# Editing a helical minibinder against a bacterial acyl-CoA thioesterase

This site on a bacterial acyl-CoA thioesterase mixes nonpolar side chains with polar loops and strand backbone. A binder must cover the former while compensating any polar groups that it cuts off from water.

Target sequence: MENYKLVLPEHLNHYGYLFGGNLLKWIDEMGYIAVTLDYPGCNFVTVAMDKIVFRKSIKKGTILCFETVKNREGQTSVEYTVNAYKDSIDTGEREMVFTTQITFVCLDKNGNKKKLSKDRSASEVSDDATDLNQ

Starting binder: GLEEILQEAIDVVRELGEETGDEELAEEAIEFLEALYEMFVRSGNFPSEETAEEAFANTVESFLEELRQ

A model of the two together, with the target as the first chain:
């Protein structure tokens, strides 16, 4: 899954770089969108961010590409890698400026861990799975 | 708690900035830690405060290990 953000003046800290809070908000949103679309019927919470690679110096006018890829699946949890790249307008080359692994847990309405629903993206024939379970 | 974990991490980053002479990177890293803290506090969906503290501590340690490299 790929999504893009344009870094605007309102996103900057006092040094003129992308505010870390805006970057983290976008990272969490990208992961949440991916996990929610892949596992309908779960209420997800973020429980970990691991292997954070921090790069400074993201300026206004930068176009960030966010790449979100499923990494691991447990019984109640799922891990995604979220990469942020800046595109060089002059060369068209990408530079990775942030990466992390985000872990989500499926909760029931009472806040207890719940087994993941079926991964919608992995099914080649969703109707076949339904027929087998009947 | 969460604030103590944040303050200890900030102290580590300041020390690293002094050792490397890169105070701008240290200030940006502190800003990032404060944003991480806000994200974990705002999530509010952890089953307990202890669980939130463990998750934040692990995330912070991961960040510090990568920053040292």
């Amino acid at each position: 899954m790929e999504n893009y953000k344009l870094v605007l003046p309102e996103h900057l800290n006092h040094y003129g770089y992308l505010f870390g809070g805006n970057l983290l908000k976008w990272i969490d949103e990208m992961g949440y969108i991916a996990v929610t679309l892949d596992y309908p019927g779960c209420n997800f919470v973020t429980v970990a961010m691991d292997k954070i690679v921090f790069r400074k110096s993201i300026k206004k006018g930068t176009i960030l590409c966010f790449e979100t890829v499923k990494n691991r699946e447990g019984q109640t949890s799922v891990e995604y890698t979220v990469n942020a790249y800046k595109d060089s307008i002059d060369t068209g080359e990408r530079e990775m400026v942030f990466t992390t692994q985000i872990t989500f847990v499926c909760l029931d309405k009472n806040g207890n861990k719940k087994k993941l629903s079926k991964d919608r993206s992995a099914s080649e024939v969703s109707d076949d799975a339904t027929d087998l379970n009947q | 708690g969460l604030e103590e974990i944040l303050q200890e991490a900030i102290d580590v980053v300041r020390e690293l900035g002094e050792e490397t002479g890169d105070e701008e990177l240290a200030e940006e890293a502190i800003e990032f830690l404060e944003a991480l803290y806000e994200m974990f506090v705002r999530s509010g969906n952890f089953p307990s405060e202890e669980t939130a503290e463990e998750a934040f501590a692990n995330t912070v340690e991961s960040f510090l290990e990568e920053l040292r490299q």

All structures and outcomes here were computed, with no affinity measurements behind them. Each round edited the best design so far, called the template, and only improvements were carried forward.

## Round 1: A29V and N45Q

Binder Ala29, in helix 2, grazed target Phe54, while binder loop residue Asn45 rested on target Val45. Together, A29V and N45Q rendered the binder more potent in the prediction and were kept. Val29 packed against target Phe54, and Gln45 retained the Val45 contact. Valine may have filled a gap, but neither edit was tested alone.

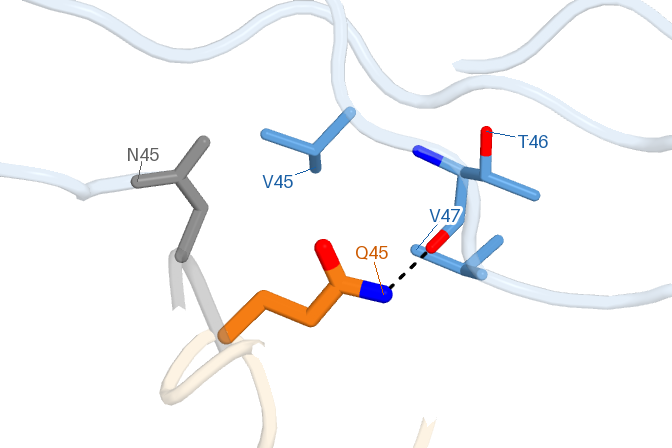
N45Q near target Val45, with the old side chain gray, the new one orange and target residues blue. Only one of the repeated predictions is pictured each time, with dashes for its possible hydrogen bonds; the discussion ignores those that don't recur across predictions.

## Round 2: E28T

Binder Glu28, in helix 2, touched target Leu18 and hydrogen-bonded to the Ile58 backbone. Predicted binding with E28T improved, and the edit was kept. Thr28 bonded to the backbone of target Leu18 instead. A short, neutral hydroxyl side chain probably suited this loop better than a long, charged one.

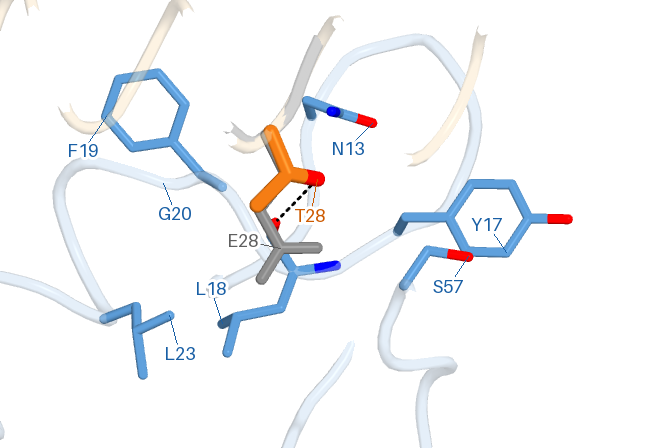
E28T near target Asn13, Leu18 and Phe19.

## Round 3: F32I and F40Y

In helix 2, binder Phe32 contacted target Gly20, Leu23, Leu24, Ile52, Phe54 and Phe98, while binder Phe40 met target Ala48. F32I with F40Y was predicted to strengthen binding, and both entered the template. Ile32 touched only target Gly20 and Phe54. Tyr40 stayed against target Ala48 and added a hydrogen bond to the Met49 backbone, a plausible contributor to the shared gain.

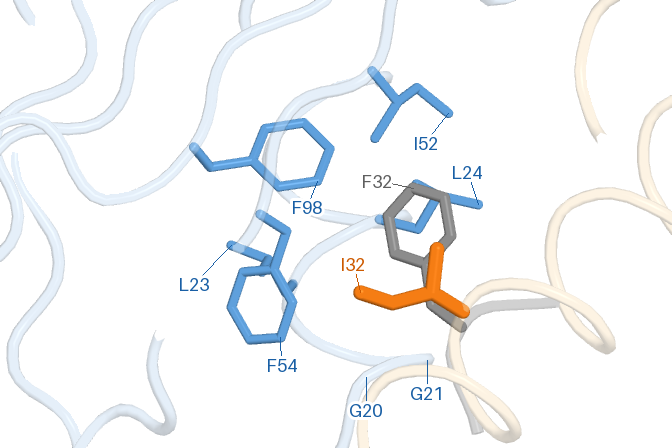
F32I among target Gly20, Leu24 and Phe54.

## Round 4: E27Q, A35T and M39I

Along binder helix 2, Glu27 touched target His14 and Tyr15, Ala35 touched target Leu24, and Met39 spanned target Thr46, Ala48 and Met49. With all three edits, computed binding deteriorated sharply. Gln27 kept its partners and Thr35 added target Gly21, but Ile39 reached only target Met49. Branching near the backbone, as in threonine and isoleucine, may have fitted poorly here.

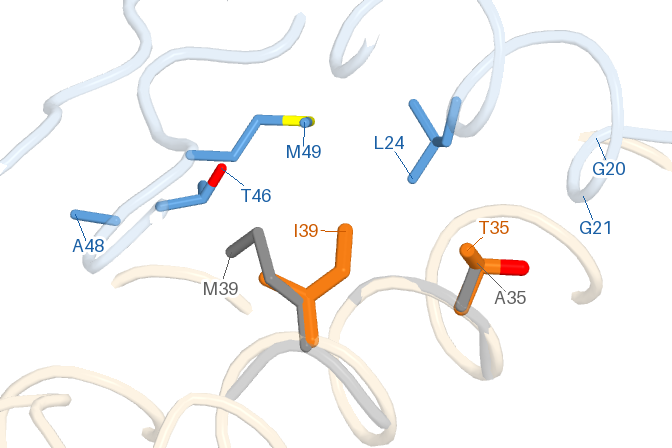
M39I and A35T near target Leu24 and Met49.

## Round 5: A35M

Binder Ala35 lay against target Leu24. In the modelled complex, the A35M variant bound less favorably than the template. Met35 also reached target Gly21, as threonine had. Both larger residues appeared in poorer designs, suggesting little room beside this target helix.

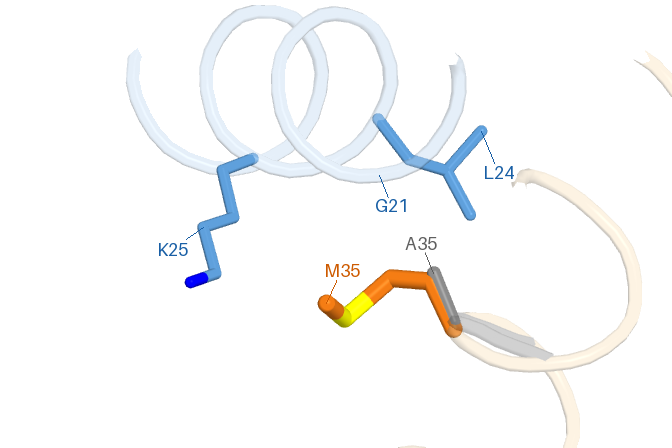
A35M near target Gly21, Leu24 and Lys25.

## Round 6: L25F

Binder Leu25, in helix 2, lay along target Phe54, Arg55 and Lys56. L25F left predicted potency about the same and was not kept. Phe25 had the same partners, so the ring apparently added little. A hydrogen bond between binder Thr28 and target Asn13, gained in round 3, disappeared without evident cost.

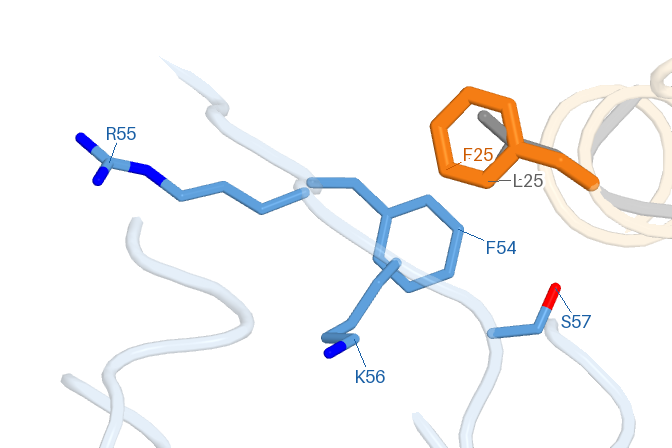
L25F beside target Phe54, Arg55 and Lys56.

## Round 7: I32F and Q45N

Binder Ile32 touched target Gly20 and Phe54, and binder Gln45 now reached target Val45, Val47 and Leu107. With both starting residues restored, predicted binding worsened greatly. Phe32 regained broad nonpolar contact, while Asn45 held only target Val47. Crowding by the ring or the shorter reach of asparagine could have been responsible.

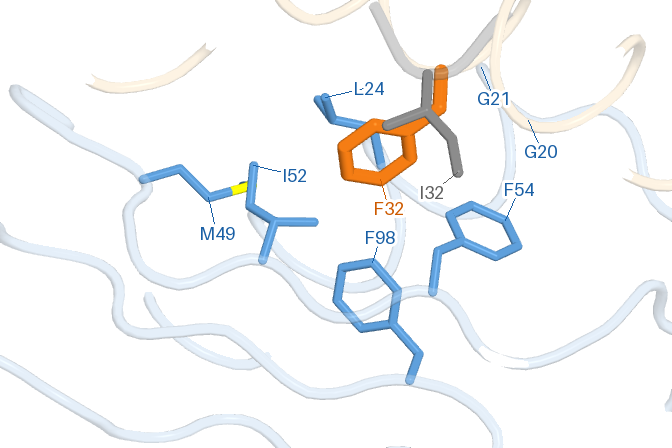
I32F among target Leu24, Ile52, Phe54 and Phe98.

## Round 8: F63W and L67S

In helix 3, binder Phe63 covered target Ile52 and Phe54, and binder Leu67 brushed the latter. F63W with L67S was predicted to weaken binding severely. Trp63 kept the same partners, Ser67 made no lasting contact, and binder Val29 lost target Phe54. The larger ring may have disturbed packing, or serine may have destabilized the helix.

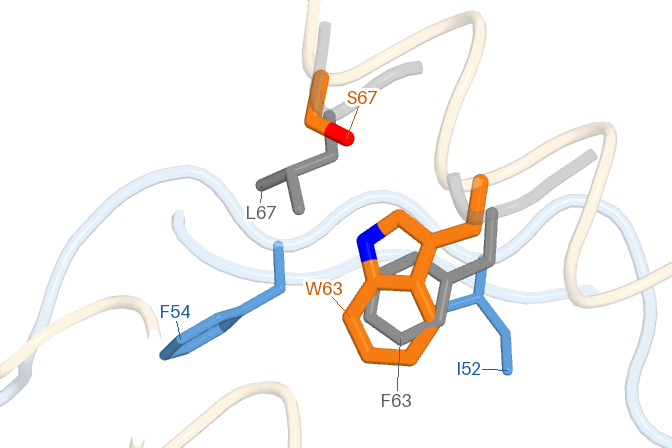
F63W and L67S near target Ile52 and Phe54.

## Round 9: Y40F

Binder Tyr40 touched target Ala48 and bonded to the Met49 backbone. For Y40F, the calculation indicated poorer binding. Phe40 lacked that bond and only skimmed target Val47 and Ala48. Because just the hydroxyl was removed, it probably anchored the ring to this strand and contributed in round 3.

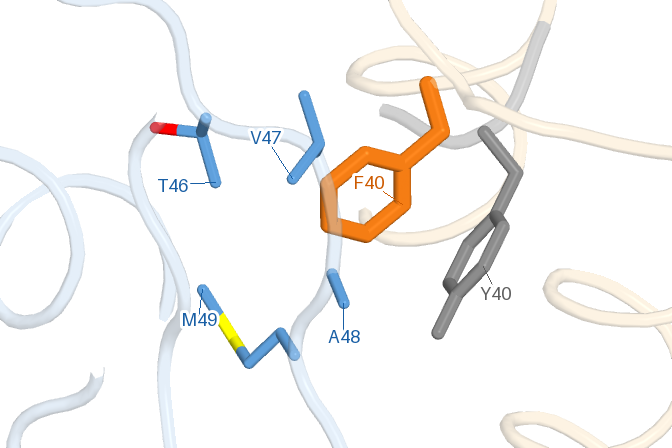
Y40F beside target Val47, Ala48 and Met49.

## Round 10: I32Y and Q45E

Binder Ile32 sat on target Gly20 and Phe54, and binder Gln45 on target Val45, Val47 and Leu107. In the model, the double variant bound far less favorably than the template. Tyr32 spread across the nonpolar patch, whereas Glu45 lost stable contact. Burying a bulky phenol or placing a charge beside nonpolar residues could each have been costly.

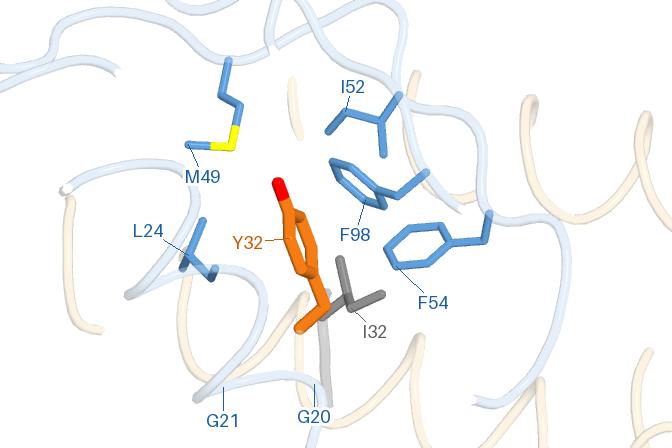
I32Y among target Leu24, Met49, Phe54 and Phe98.

## Round 11: L36V and L67M

Binder Leu36, in helix 2, bridged target Leu24, Met49 and Ile52, while binder Leu67 grazed target Phe54. The edits lowered the binder's predicted potency. Val36 reached only target Leu24, Met67 had no steady partner, and binder Tyr40 lost its bond to the target backbone. Valine was probably too short, although L67M may have contributed.

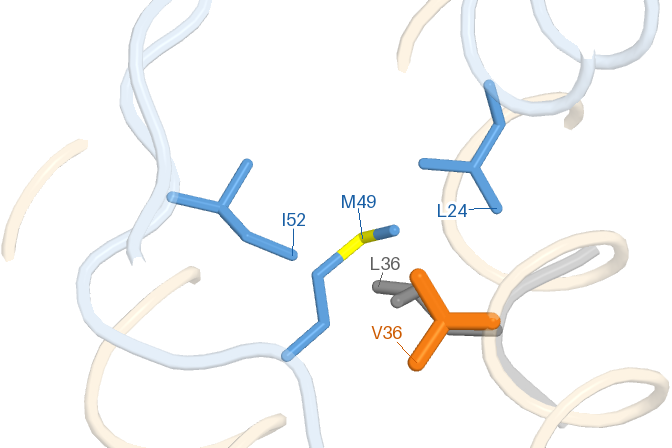
L36V near target Leu24, Met49 and Ile52.

## Round 12: S43Q

Binder Ser43, late in helix 2, lightly touched target Thr46 and Val47. Predicted binding with S43Q roughly held, so the template stayed. Gln43 settled on target Val47, but binder Gln45 lost its packing, suggesting that one contact patch was traded for another.

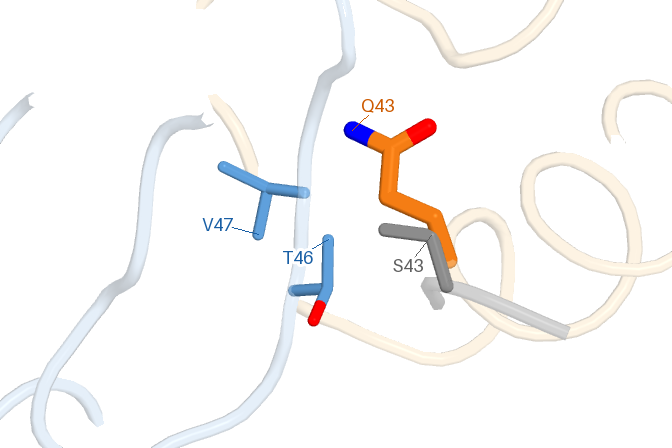
S43Q beside target Thr46 and Val47.

## Round 13: E31T and I32H

Binder Glu31, in helix 2, lay on target Phe19 and hydrogen-bonded to target Asn13 and the Gly20 backbone. Binder Ile32 met target Gly20 and Phe54. E31T with I32H was predicted to weaken binding drastically. The binder could not be placed reliably, so no contacts were available to explain the result.

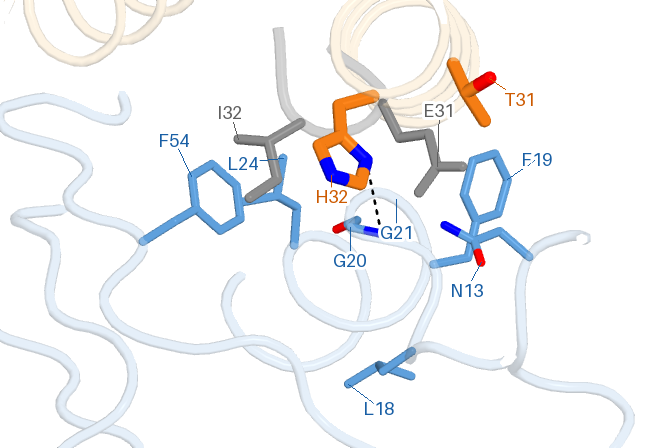
I32H and E31T near target Asn13, Gly20 and Phe54.

## Round 14: E31D and Q45L

Binder Glu31 bonded to target Asn13 and Gly20, while binder Gln45 touched target Val45, Val47 and Leu107. The computed result for this pair was much weaker binding. Asp31 touched target Phe19 and Gly20 without the hydrogen bonds, and Leu45 met target Val45, Val47 and Val105. Binder Tyr40 also lost its hydrogen bond. Aspartate probably lacked the necessary reach, though its effect was not isolated.

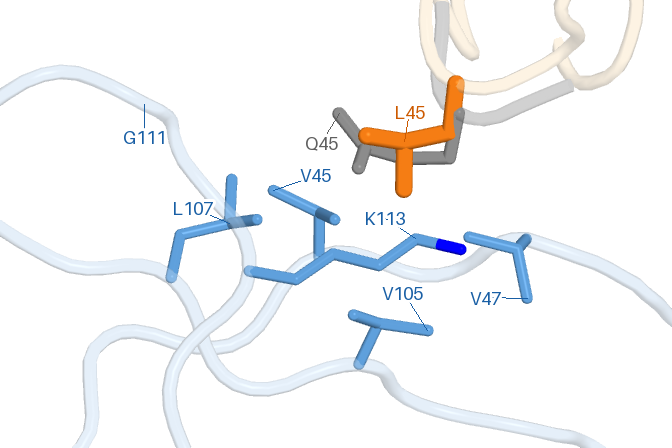
Q45L near target Val45, Val47, Val105 and Leu107.

## Round 15: E24P, E27Q and T59A

Early in helix 2, binder Glu24 touched target Tyr15 and Tyr17, and binder Glu27 touched target His14 and Tyr15. Binder Thr59, in helix 3, bonded to the target Met49 backbone. The modelled variant bound more favorably than the template and replaced it.

Pro24 and Gln27 kept their partners, Ala59 exchanged the bond for packing against target Asp50, and binder Ile32 gained target Leu24. Proline may have steadied the start of the helix, and reduced negative charge may have helped, but the contributions could not be separated.

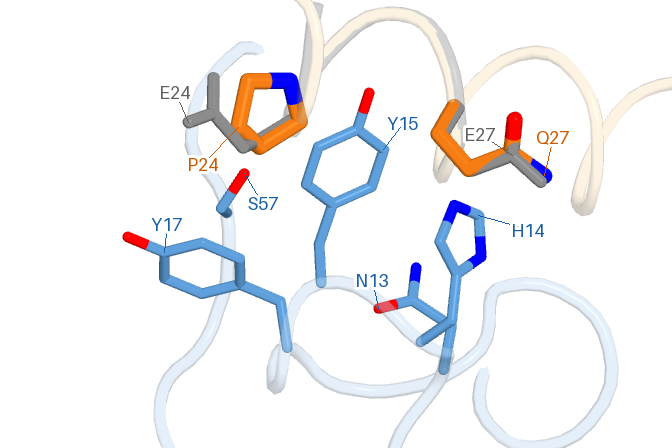
E24P and E27Q near target His14, Tyr15 and Tyr17.

## Round 16: M39L

Binder Met39 spanned target Thr46, Ala48 and Met49. M39L made the binder neither clearly more nor less potent in the prediction and was not kept. Leu39 preserved these contacts, unlike isoleucine earlier, suggesting that side-chain shape mattered more than sulfur.

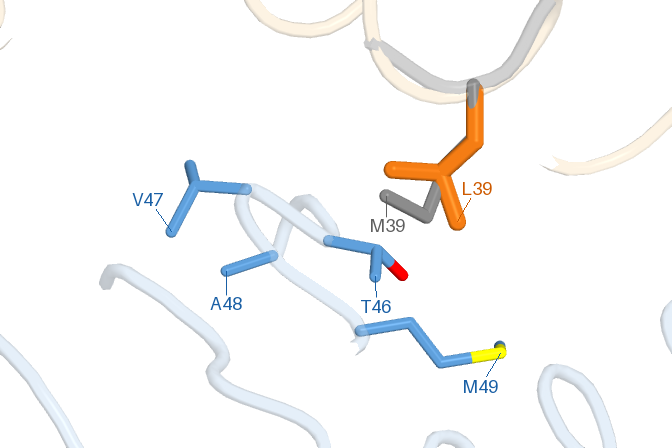
M39L beside target Thr46, Ala48 and Met49.

## Round 17: E31T

Binder Glu31 still bonded to target Asn13 and the Gly20 backbone. Predicted binding with E31T worsened greatly, and again no reliable arrangement emerged. This edit alone therefore sufficed for a loss like that in round 13. Threonine presumably could not reach glutamate's partners.

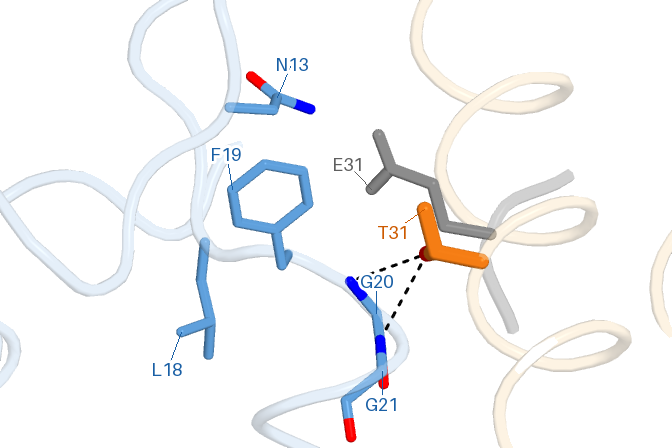
E31T near target Asn13, Phe19 and Gly20.

## Round 18: M39L and F46Y

Binder Met39 covered target Thr46, Ala48 and Met49, and binder loop residue Phe46 grazed target Val47. The pair of edits was predicted to weaken binding substantially. Leu39 kept its partners and Tyr46 leaned on target Val47, but binder Thr28 and Glu66 lost hydrogen bonds, and binder Ala59 left target Asp50. Since M39L alone was neutral, F46Y was the likely cause, by itself or in combination, perhaps through a shift in how the binder sat.

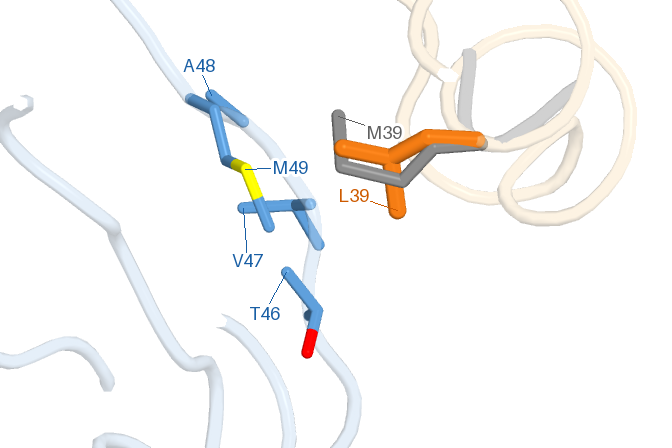
M39L near target Thr46, Val47, Ala48 and Met49.

## The final design and what the target favored

The best design came from round 15 and was predicted to bind far better than the start. It carried E24P, E27Q, E28T, A29V, F32I, F40Y, N45Q and T59A.

Final binder: GLEEILQEAIDVVRELGEETGDEPLAQTVIEILEALYEMYVRSGQFPSEETAEEAFANAVESFLEELRQ

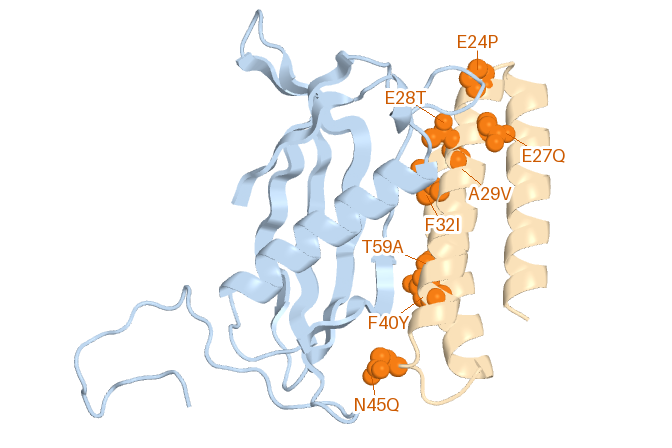
The final complex, with the target pale blue, the binder pale orange and side chains that differ from the start as orange spheres.

The predictions favored a nonpolar binder face flanked by hydrogen bonds. Single edits supported a long carboxylate at binder position 31 for target Asn13 and Gly20, tyrosine at 40 for the target Met49 backbone, threonine at 28 and a small alanine at 35. Methionine or leucine served at 39, and leucine or phenylalanine at 25.

Combined edits gave less certain support to binder Val29, Ile32, Leu36 and Phe63 over the patch formed by target Leu24, Ile52 and Phe54. The same held for binder Pro24, Gln27, Gln45 and Ala59.

The predictions disfavored shortening binder residue 31, enlarging 35 or removing the hydroxyl at 40. Designs introducing aromatic residues at 32, valine at 36, tyrosine at 46 or tryptophan at 63 also fared poorly, always alongside other edits. Overall, they favored side chains of suitable reach and polarity over those that simply touched more of the target.